Student: The target is a DUF4267 domain-containing protein, with this sequence: MKKPIDAKTHGIIDYVFGGIQLIGPSLAGLNKEARVTYQMLSAAFTGVNVLTDTPVGLKKVLSMKAHQTADITFLAGMAALTASGMIKNDKKALAFHLGLLGLSAVNYLLTDYSDNAAQKEIESEF

The starting binder is a nanobody: QVQLQESGGGLVQAGGSLRLSCAASGSISIFSAMGWYRQAPGKQREFVAISVVGFTDYAGSVKGRFTISRDNAKNTVYLQMNSLEPEDTAVYYCNVFQGLKDYWGQGTQVTVSA

Folding the sequences together gives this model.
């Protein structure tokens, strides 16, 4: 119970990250390769979130444990992308990427991924 | 439009194995979720396994015995069922979830005799 982000809040934050990945690169004027790459990441990331068993998931078939595995895989892929030419050689893309990577890492580290977190949050709100 | 065809069902003795296949035709996104559900007589359809963007998950009752795998080049999902028990007897349905829609196959019967 020491981690502040429960399953519901994590799911909401993940939809926000999905939206930022989908639209943010265009609004920030990033190069085409970066925009396409973030669109693909948004589709994968949001798809996992839609399928996760959280209060804001639509088809609740993935456990929070499976979601955690997807999140760390996403973070590792994002970290590796930092070295790509489309990111490191474009100052706007680098700033956008590092900001998103940092926020995603914080969301990951602060989330309680236990299956009981959603149930305990609901009970504690009474 | 997505069409799904299951195969590989049949009768098997307890402790045996079966491998189900589901071939999808039509436009299948690499971001689709493909999976398996089952419905036993007198029961509601229940989740068995899912594969999405390389991640898998299973119902607790089949974890460790069943393995889902996916061949995106063939738009085919497989369910390897090991250590089968009579309680696994059901009609197994292939499912694709994409574009916020579910697509279902016709089902294949799996019967596990004692």
């Amino acid at each position: 119970m020491k981690k502040p982000i429960d399953a519901k809040t994590h799911g909401i934050i993940d939809y926000v990250f999905g939206g930022i990945q989908l639209i943010g690169p265009s609004l920030a004027g990033l190069n085409k390769e970066a925009r396409v790459t973030y669109q693909m990441l948004s589709a994968a990331f949001t798809g996992v979130n839609v399928l996760t068993d959280t209060p804001v998931g639509l088809k609740k078939v993935l456990s929070m444990k499976a979601h955690q595995t997807a999140d760390i895989t996403f973070l590792a892929g994002m970290a590796a992308l930092t070295a790509s030419g489309m990111i490191k050689n474009d100052k706007k893309a680098l700033a956008f990427h590092l900001g998103l990577l940092g926020l995603s890492a914080v969301n990951y580290l602060l989330t309680d991924y236990s299956d009981n977190a959603a149930q305990k949050e609901i009970e504690s709100e009474f | 439009q997505v069409q799904l065809q299951e195969s590989g069902g049949g009768l098997v003795q307890a402790g045996g194995s079966l491998r189900l296949s589901c071939a999808a035709s039509g436009s299948i996104s690499i971001f689709s979720a493909m999976g398996w559900y089952r419905q036993a007589p007198g029961k509601q359809r229940e989740f068995v396994a899912i594969s999405v963007v390389g991640f898998t998950d299973y119902a607790g009752s089949v974890k460790g015995r069943f393995t889902i795998s996916r061949d995106n080049a063939k738009n085919t999902v497989y369910l390897q069922m090991n250590s089968l028990e009579p309680e696994d007897t059901a009609v197994y349905y292939c499912n694709v979830f994409q574009g916020l829609k579910d697509y279902w196959g016709q089902g294949t019967q799996v019967t596990v005799s004692a």

Where do they meet?

Tutor: All structures and binding effects here are computed, not measured. Numbering is sequential along each chain. The site combines helical target residues, including Met40, Ala44, Leu51 and Ala70, with a loop carrying Lys59, Val61, Leu62 and Ser63. The binder meets it with all three CDRs and framework Phe47.

Student: The first round is F97V. Binder Phe97, in CDR3, rests against target Val50, Leu51 and Lys59. Better binder, worse, or equivalent?

Tutor: Far worse, by prediction. No reliable bound arrangement emerges. Valine is probably too short to cover the surface the ring covers.

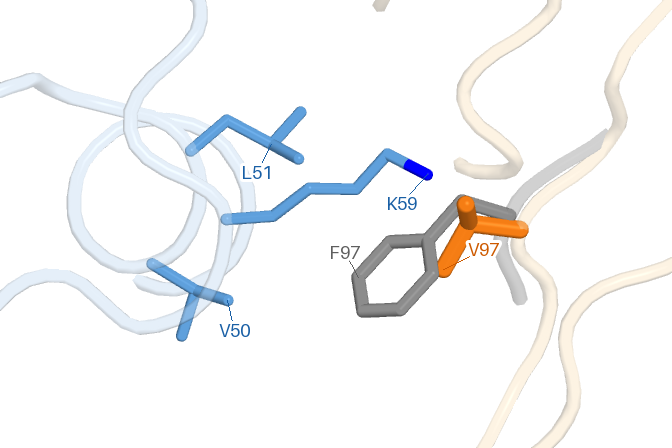
F97V laid onto the earlier pose, with the old side chain gray, the new one orange, and target Val50, Leu51 and Lys59 blue. Throughout, dashed lines are the polar contacts of just the one model drawn; the text follows the consensus of the predictions, so the two can differ.

Student: In CDR2, Ile50 touches target Leu51 and Val61, and Phe55 touches target Thr69, Ala70 and Thr73. How does I50Y+F55W affect binding?

Tutor: Predicted binding falls sharply, and the binder has no dependable placement. Both side chains grow, so crowding is plausible, but neither can be singled out.

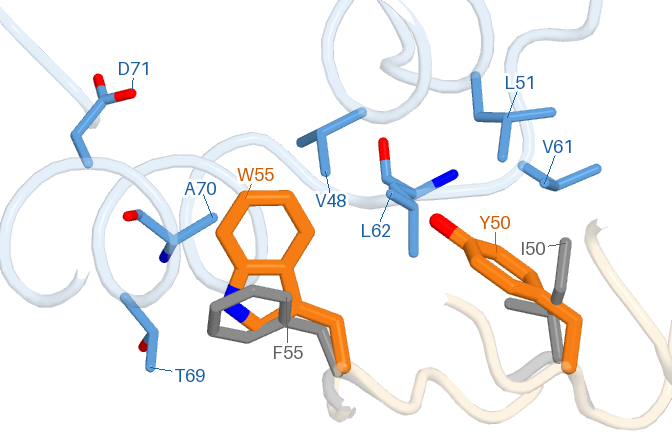
I50Y+F55W laid onto the earlier pose, near target Leu51, Val61, Thr69 and Ala70.

Student: F55Y+F97D replaces the binder rings lying against target Ala70 and Leu51, respectively. Is binding unchanged?

Tutor: No, it is predicted to drop steeply, with no convincing complex. A charge beside target Leu51 may be costly, though the tyrosine could contribute.

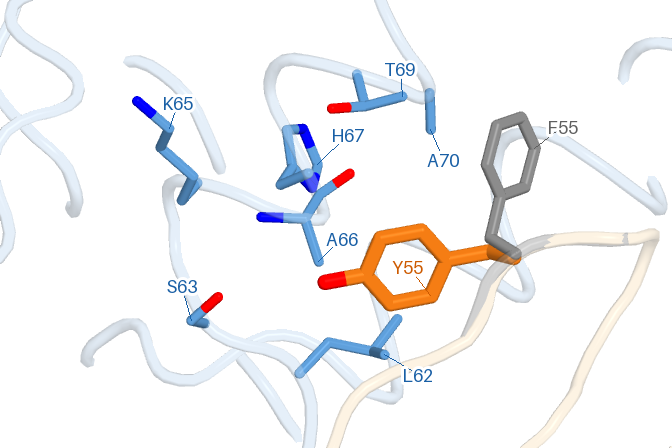
F55Y laid onto the earlier pose, near target Ala66, Thr69 and Ala70.

Student: Val52, in CDR2, touches target Leu51. Does V52I make a weaker binder?

Tutor: Stronger, in fact, as modelled, and this becomes the working design. Ile52 keeps target Leu51 and reaches Gly47, where the absence of a side chain probably leaves room for the extra carbon. Binder Asp57 also gains target Leu62, while binder Phe55 loses target Thr69.

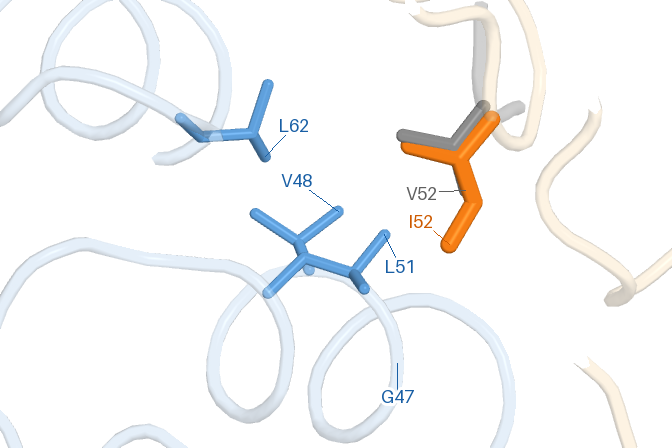
V52I with target Gly47, Val48, Leu51 and Leu62.

Student: Phe31, in CDR1, covers target Met40, Ala43 and Ala44. How would you rate F31S?

Tutor: A much worse binder, computationally. Ser31 retains only target Ala43, although binder Ile52 picks up target Val48. A small polar group seems a poor cover for this nonpolar helix face.

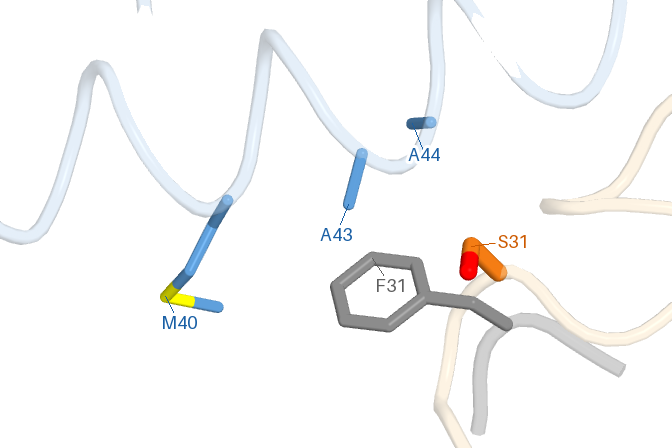
F31S with target Met40, Ala43 and Ala44.

Student: Val53, in CDR2, sits against target Ala44. What is the impact of V53D?

Tutor: Predicted binding is about the same, so Val53 stays. Asp53 still touches target Ala44, perhaps with its charge toward water. Binder Phe55 regains target Thr69, while binder Ala33 loses target Leu51.

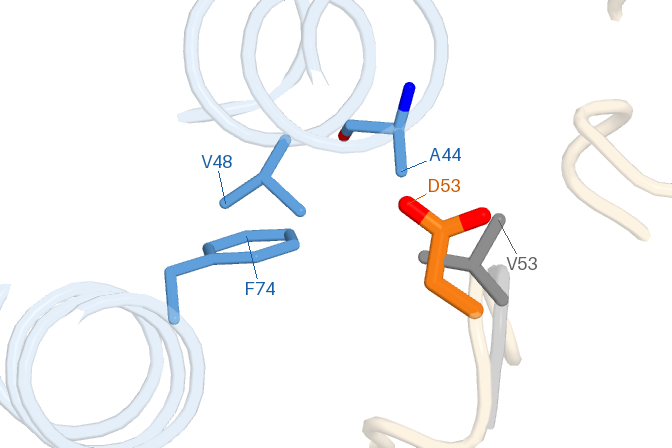
V53D with target Ala44, Val48 and Phe74.

Student: In CDR3, Asn95 now only grazes target Lys59, while Phe97 lies against that lysine and target Leu51. Does N95Q+F97H leave binding as it is?

Tutor: No, expected binding goes far down, and the placement becomes uncertain. Histidine's smaller, more polar ring may suit the leucine poorly, but the glutamine's effect is not separated.

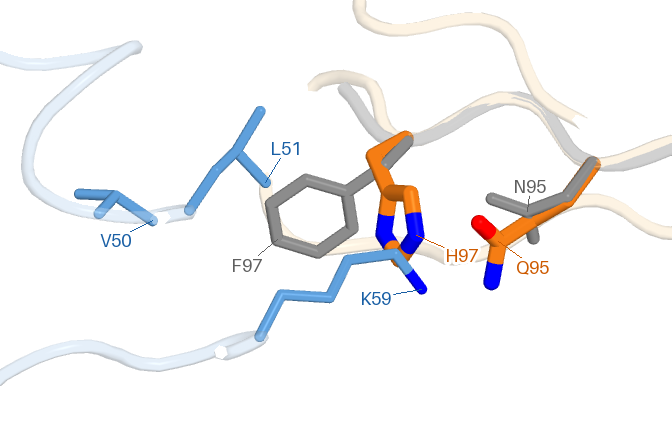
N95Q+F97H laid onto the earlier pose, near target Val50, Leu51 and Lys59.

Student: I wonder whether N95P alone, at that glancing contact with target Lys59, weakens binding.

Tutor: Yes, greatly, in the prediction, which finds no trustworthy complex. So light a contact hardly explains that. Proline may distort the backbone at the base of CDR3.

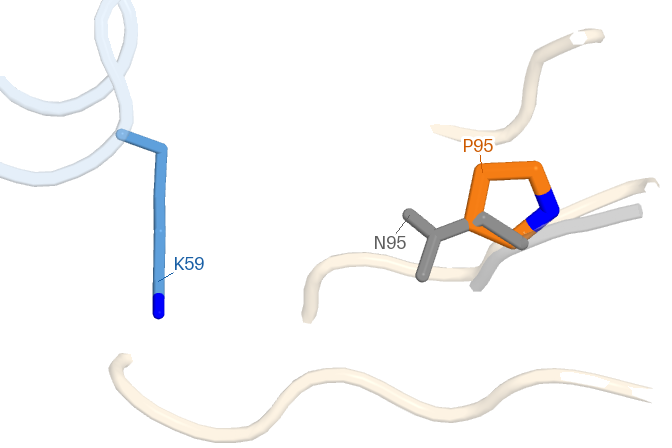
N95P with target Lys59.

Student: Binder Ile50 now touches target Val61, and binder Phe97 still meets target Leu51 and Lys59. Is I50V+F97I better, worse, or equivalent?

Tutor: Far worse as computed, without a settled binding mode. Both replacements are hydrophobic but smaller, so lost reach or shape at either position could be responsible.

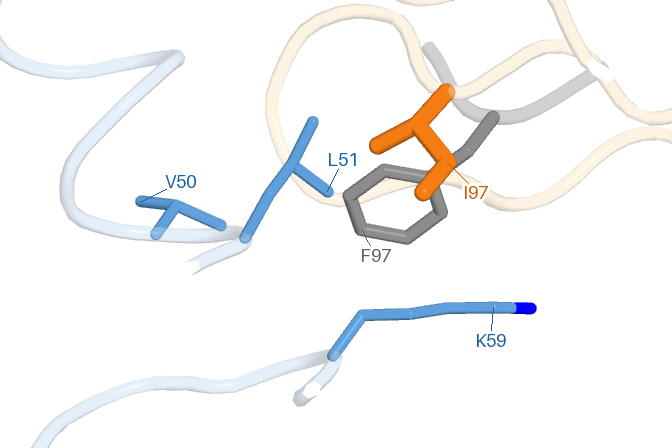
F97I with target Val50, Leu51 and Lys59.

Student: Binder Phe31 covers target Met40, Ala43 and Ala44, and binder Phe55 meets target Ala70 and Thr73. What does F31W+F55Y do?

Tutor: Predicted binding decreases greatly, and no clear docking remains. Keeping both aromatic is apparently insufficient, and added bulk at either may interfere.

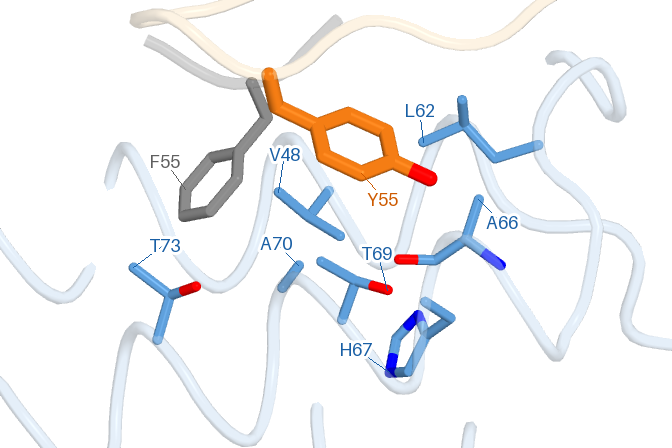
F55Y with target Ala66, Thr69, Ala70 and Thr73.

Student: Does I50V alone, beside target Val61, leave binding unchanged?

Tutor: No, predicted binding goes up, and the mutation joins the working design. Binder Val50 keeps target Val61, binder Phe55 regains target Thr69, and binder Tyr37 loses a hydrogen bond to target Lys59. These shifts do not clearly explain the gain. The result does point to F97I as the problem in the earlier pair.

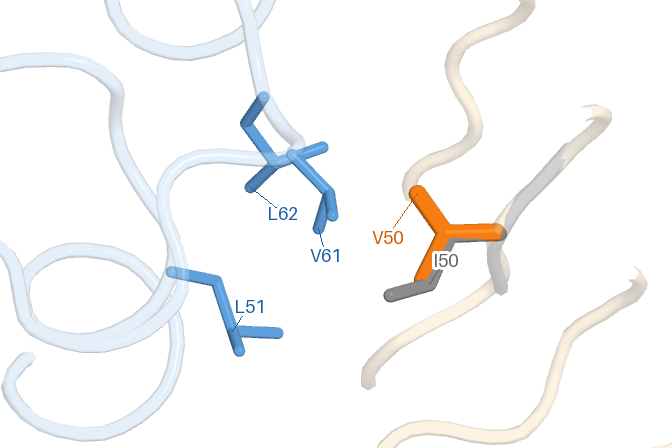
I50V with target Leu51, Val61 and Leu62.

Student: Binder Ile52 contacts target Gly47 and Leu51. Asp57, in CDR2, touches target Leu62 and Ala66 and hydrogen-bonds to the backbone and side chain of target Ser63. Would I52L+D57N weaken binding?

Tutor: Yes, it is predicted to be far weaker, with no reliable fit. Leucine branches differently, and asparagine swaps an acceptor oxygen for a donor group, losing the charge. Either could matter.

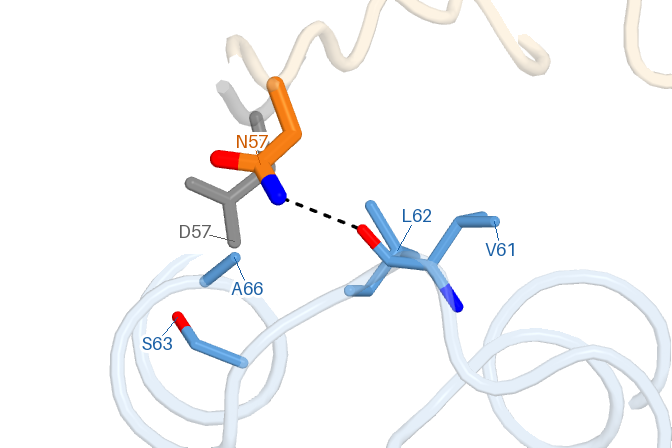
D57N with target Val61, Leu62, Ser63 and Ala66.

Student: Evaluate F31S+I52F, which replaces the binder's ring over target Met40, Ala43 and Ala44 and its isoleucine against target Gly47 and Leu51.

Tutor: A worse binder, as modelled. Ser31 makes no lasting contact, while Phe52 spans target Gly47, Val48 and Leu51. Binder Phe55 gains target Val48, and binder Val53 loses target Ala44. The new ring may partly offset losing Phe31, but it is not tested alone.

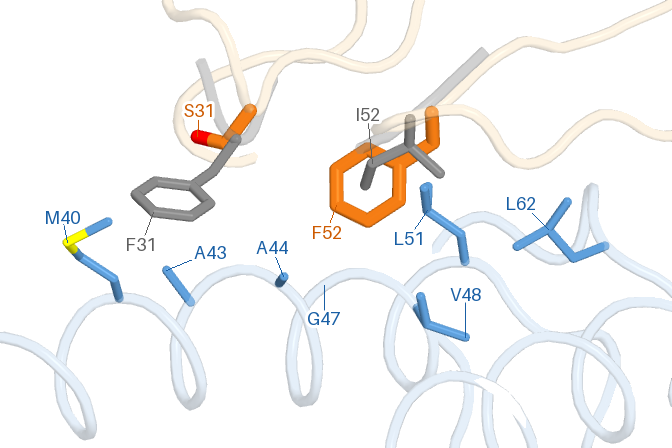
F31S+I52F with target Met40, Ala44, Gly47, Val48 and Leu51.

Student: Ile30, in CDR1, just brushes target Met40, and binder Ile52 still meets target Gly47 and Leu51. What effect does I30V+I52V have?

Tutor: Computed binding falls a long way. Val30 has no stable contact, and Val52 keeps only target Leu51. Losing target Gly47 again is a plausible cause, though I30V may share the blame.

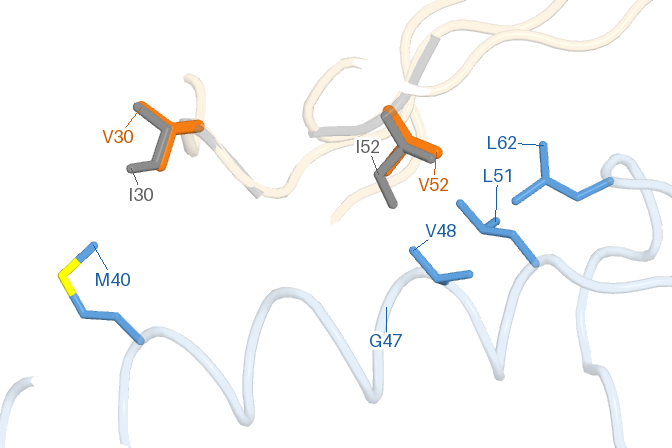
I30V+I52V with target Met40, Gly47 and Leu51.

Student: Binder Phe55 rests on target Thr69, Ala70 and Thr73, and its neighbour Thr56 skims target Leu62 and Ala66. Is binding the same after F55V+T56I?

Tutor: No, it is predicted to rise, and both enter the working design. Val55 contacts target Leu62, Ala66 and Ala70, while Ile56 only grazes target Ala66. The compact valine may nestle closer to the target loop, although neither mutation is isolated.

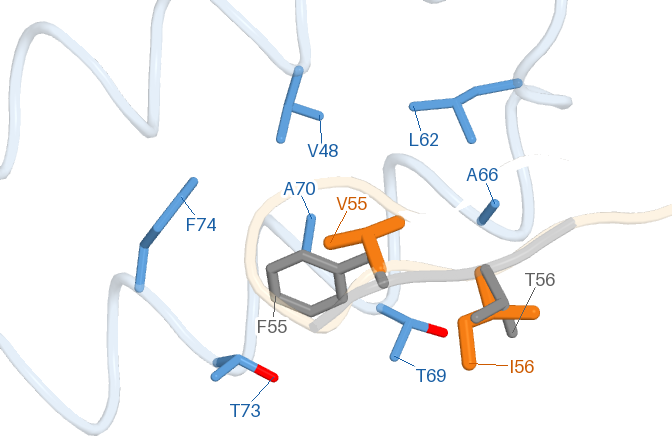
F55V+T56I with target Leu62, Ala66, Thr69, Ala70 and Thr73.

Student: Might F97S, replacing the binder's ring against target Leu51 and Lys59, give a weaker binder?

Tutor: Yes, much weaker by prediction, with no credible bound position. Serine presumably cannot replace the ring's broad contact with the leucine and the lysine's hydrocarbon stem.

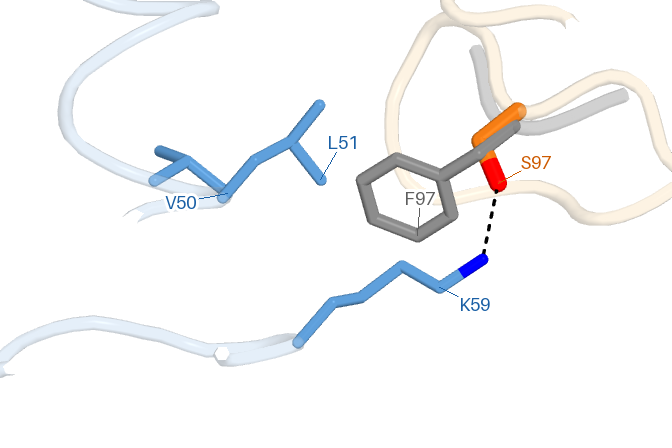
F97S with target Val50, Leu51 and Lys59.

Student: Binder Ile56 scarcely reaches target Ala66. Is I56M better, worse, or equivalent?

Tutor: About equivalent in the prediction, so Ile56 stays. Met56 makes the same marginal contact, suggesting this side chain contributes little directly.

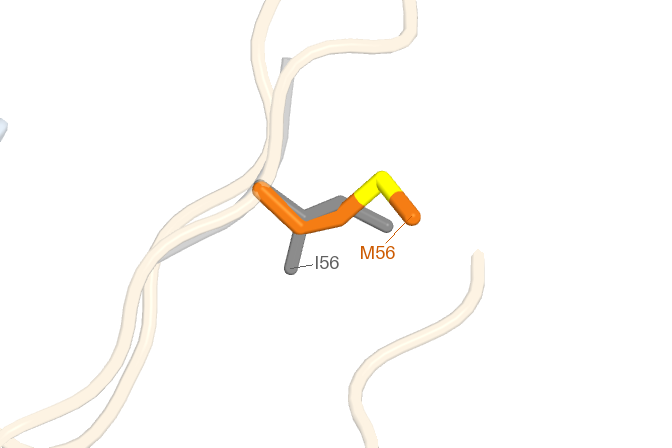
I56M, with no target residue close enough to be drawn.

Student: Binder Asp57 hydrogen-bonds to target Ser63 and touches target Leu62 and Ala66. How does D57E change binding strength?

Tutor: Predicted strength is essentially unaffected, and Asp57 stays. Glu57 keeps target Leu62 and the Ser63 bonds but loses Ala66, while binder Val50 loses a contact with target Leu62. The carboxylate seems more important than its exact reach.

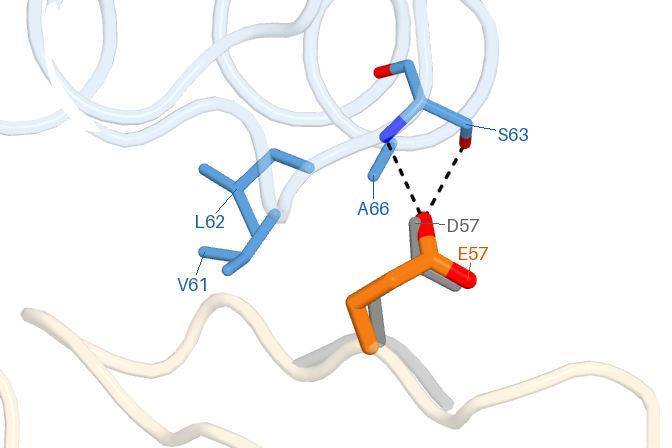
D57E with target Val61, Leu62, Ser63 and Ala66.

Student: Which design is best overall?

Tutor: The one carrying I50V+V52I+F55V+T56I, predicted to bind far better than the start, with a confidently modelled interface: QVQLQESGGGLVQAGGSLRLSCAASGSISIFSAMGWYRQAPGKQREFVAVSIVGVIDYAGSVKGRFTISRDNAKNTVYLQMNSLEPEDTAVYYCNVFQGLKDYWGQGTQVTVSA

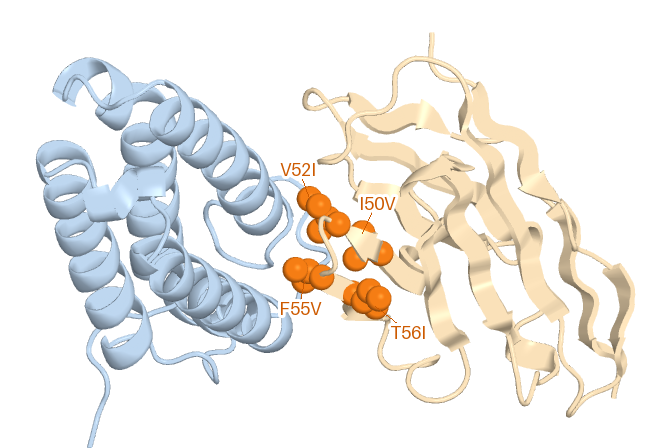
The whole final complex, with the target pale blue, the binder pale orange, and side chains that differ from the start as orange spheres.

Student: What does this target want from a binder?

Tutor: The predictions favor phenylalanine at binder positions 31 and 97, the first over target Met40, Ala43 and Ala44, the second against target Leu51 and Lys59. In CDR2 they favor branched aliphatic residues: Val50 against target Val61 and Leu62, Ile52 reaching target Gly47, and Val55, introduced with Ile56, near target Ala66 and Ala70.

The polar anchors are a carboxylate at binder position 57 for target Ser63, plus a hydrogen bond from binder Asn95 and a salt bridge from binder Asp102, which is never varied, to target Lys59. Binder positions 53 and 56 tolerate the single swaps tried.

The predictions argue against replacing binder Phe97, shrinking Phe31 to serine, or putting proline at 95. Larger rings at binder positions 31, 50 and 55 also look unfavorable, though that evidence comes only from paired mutations.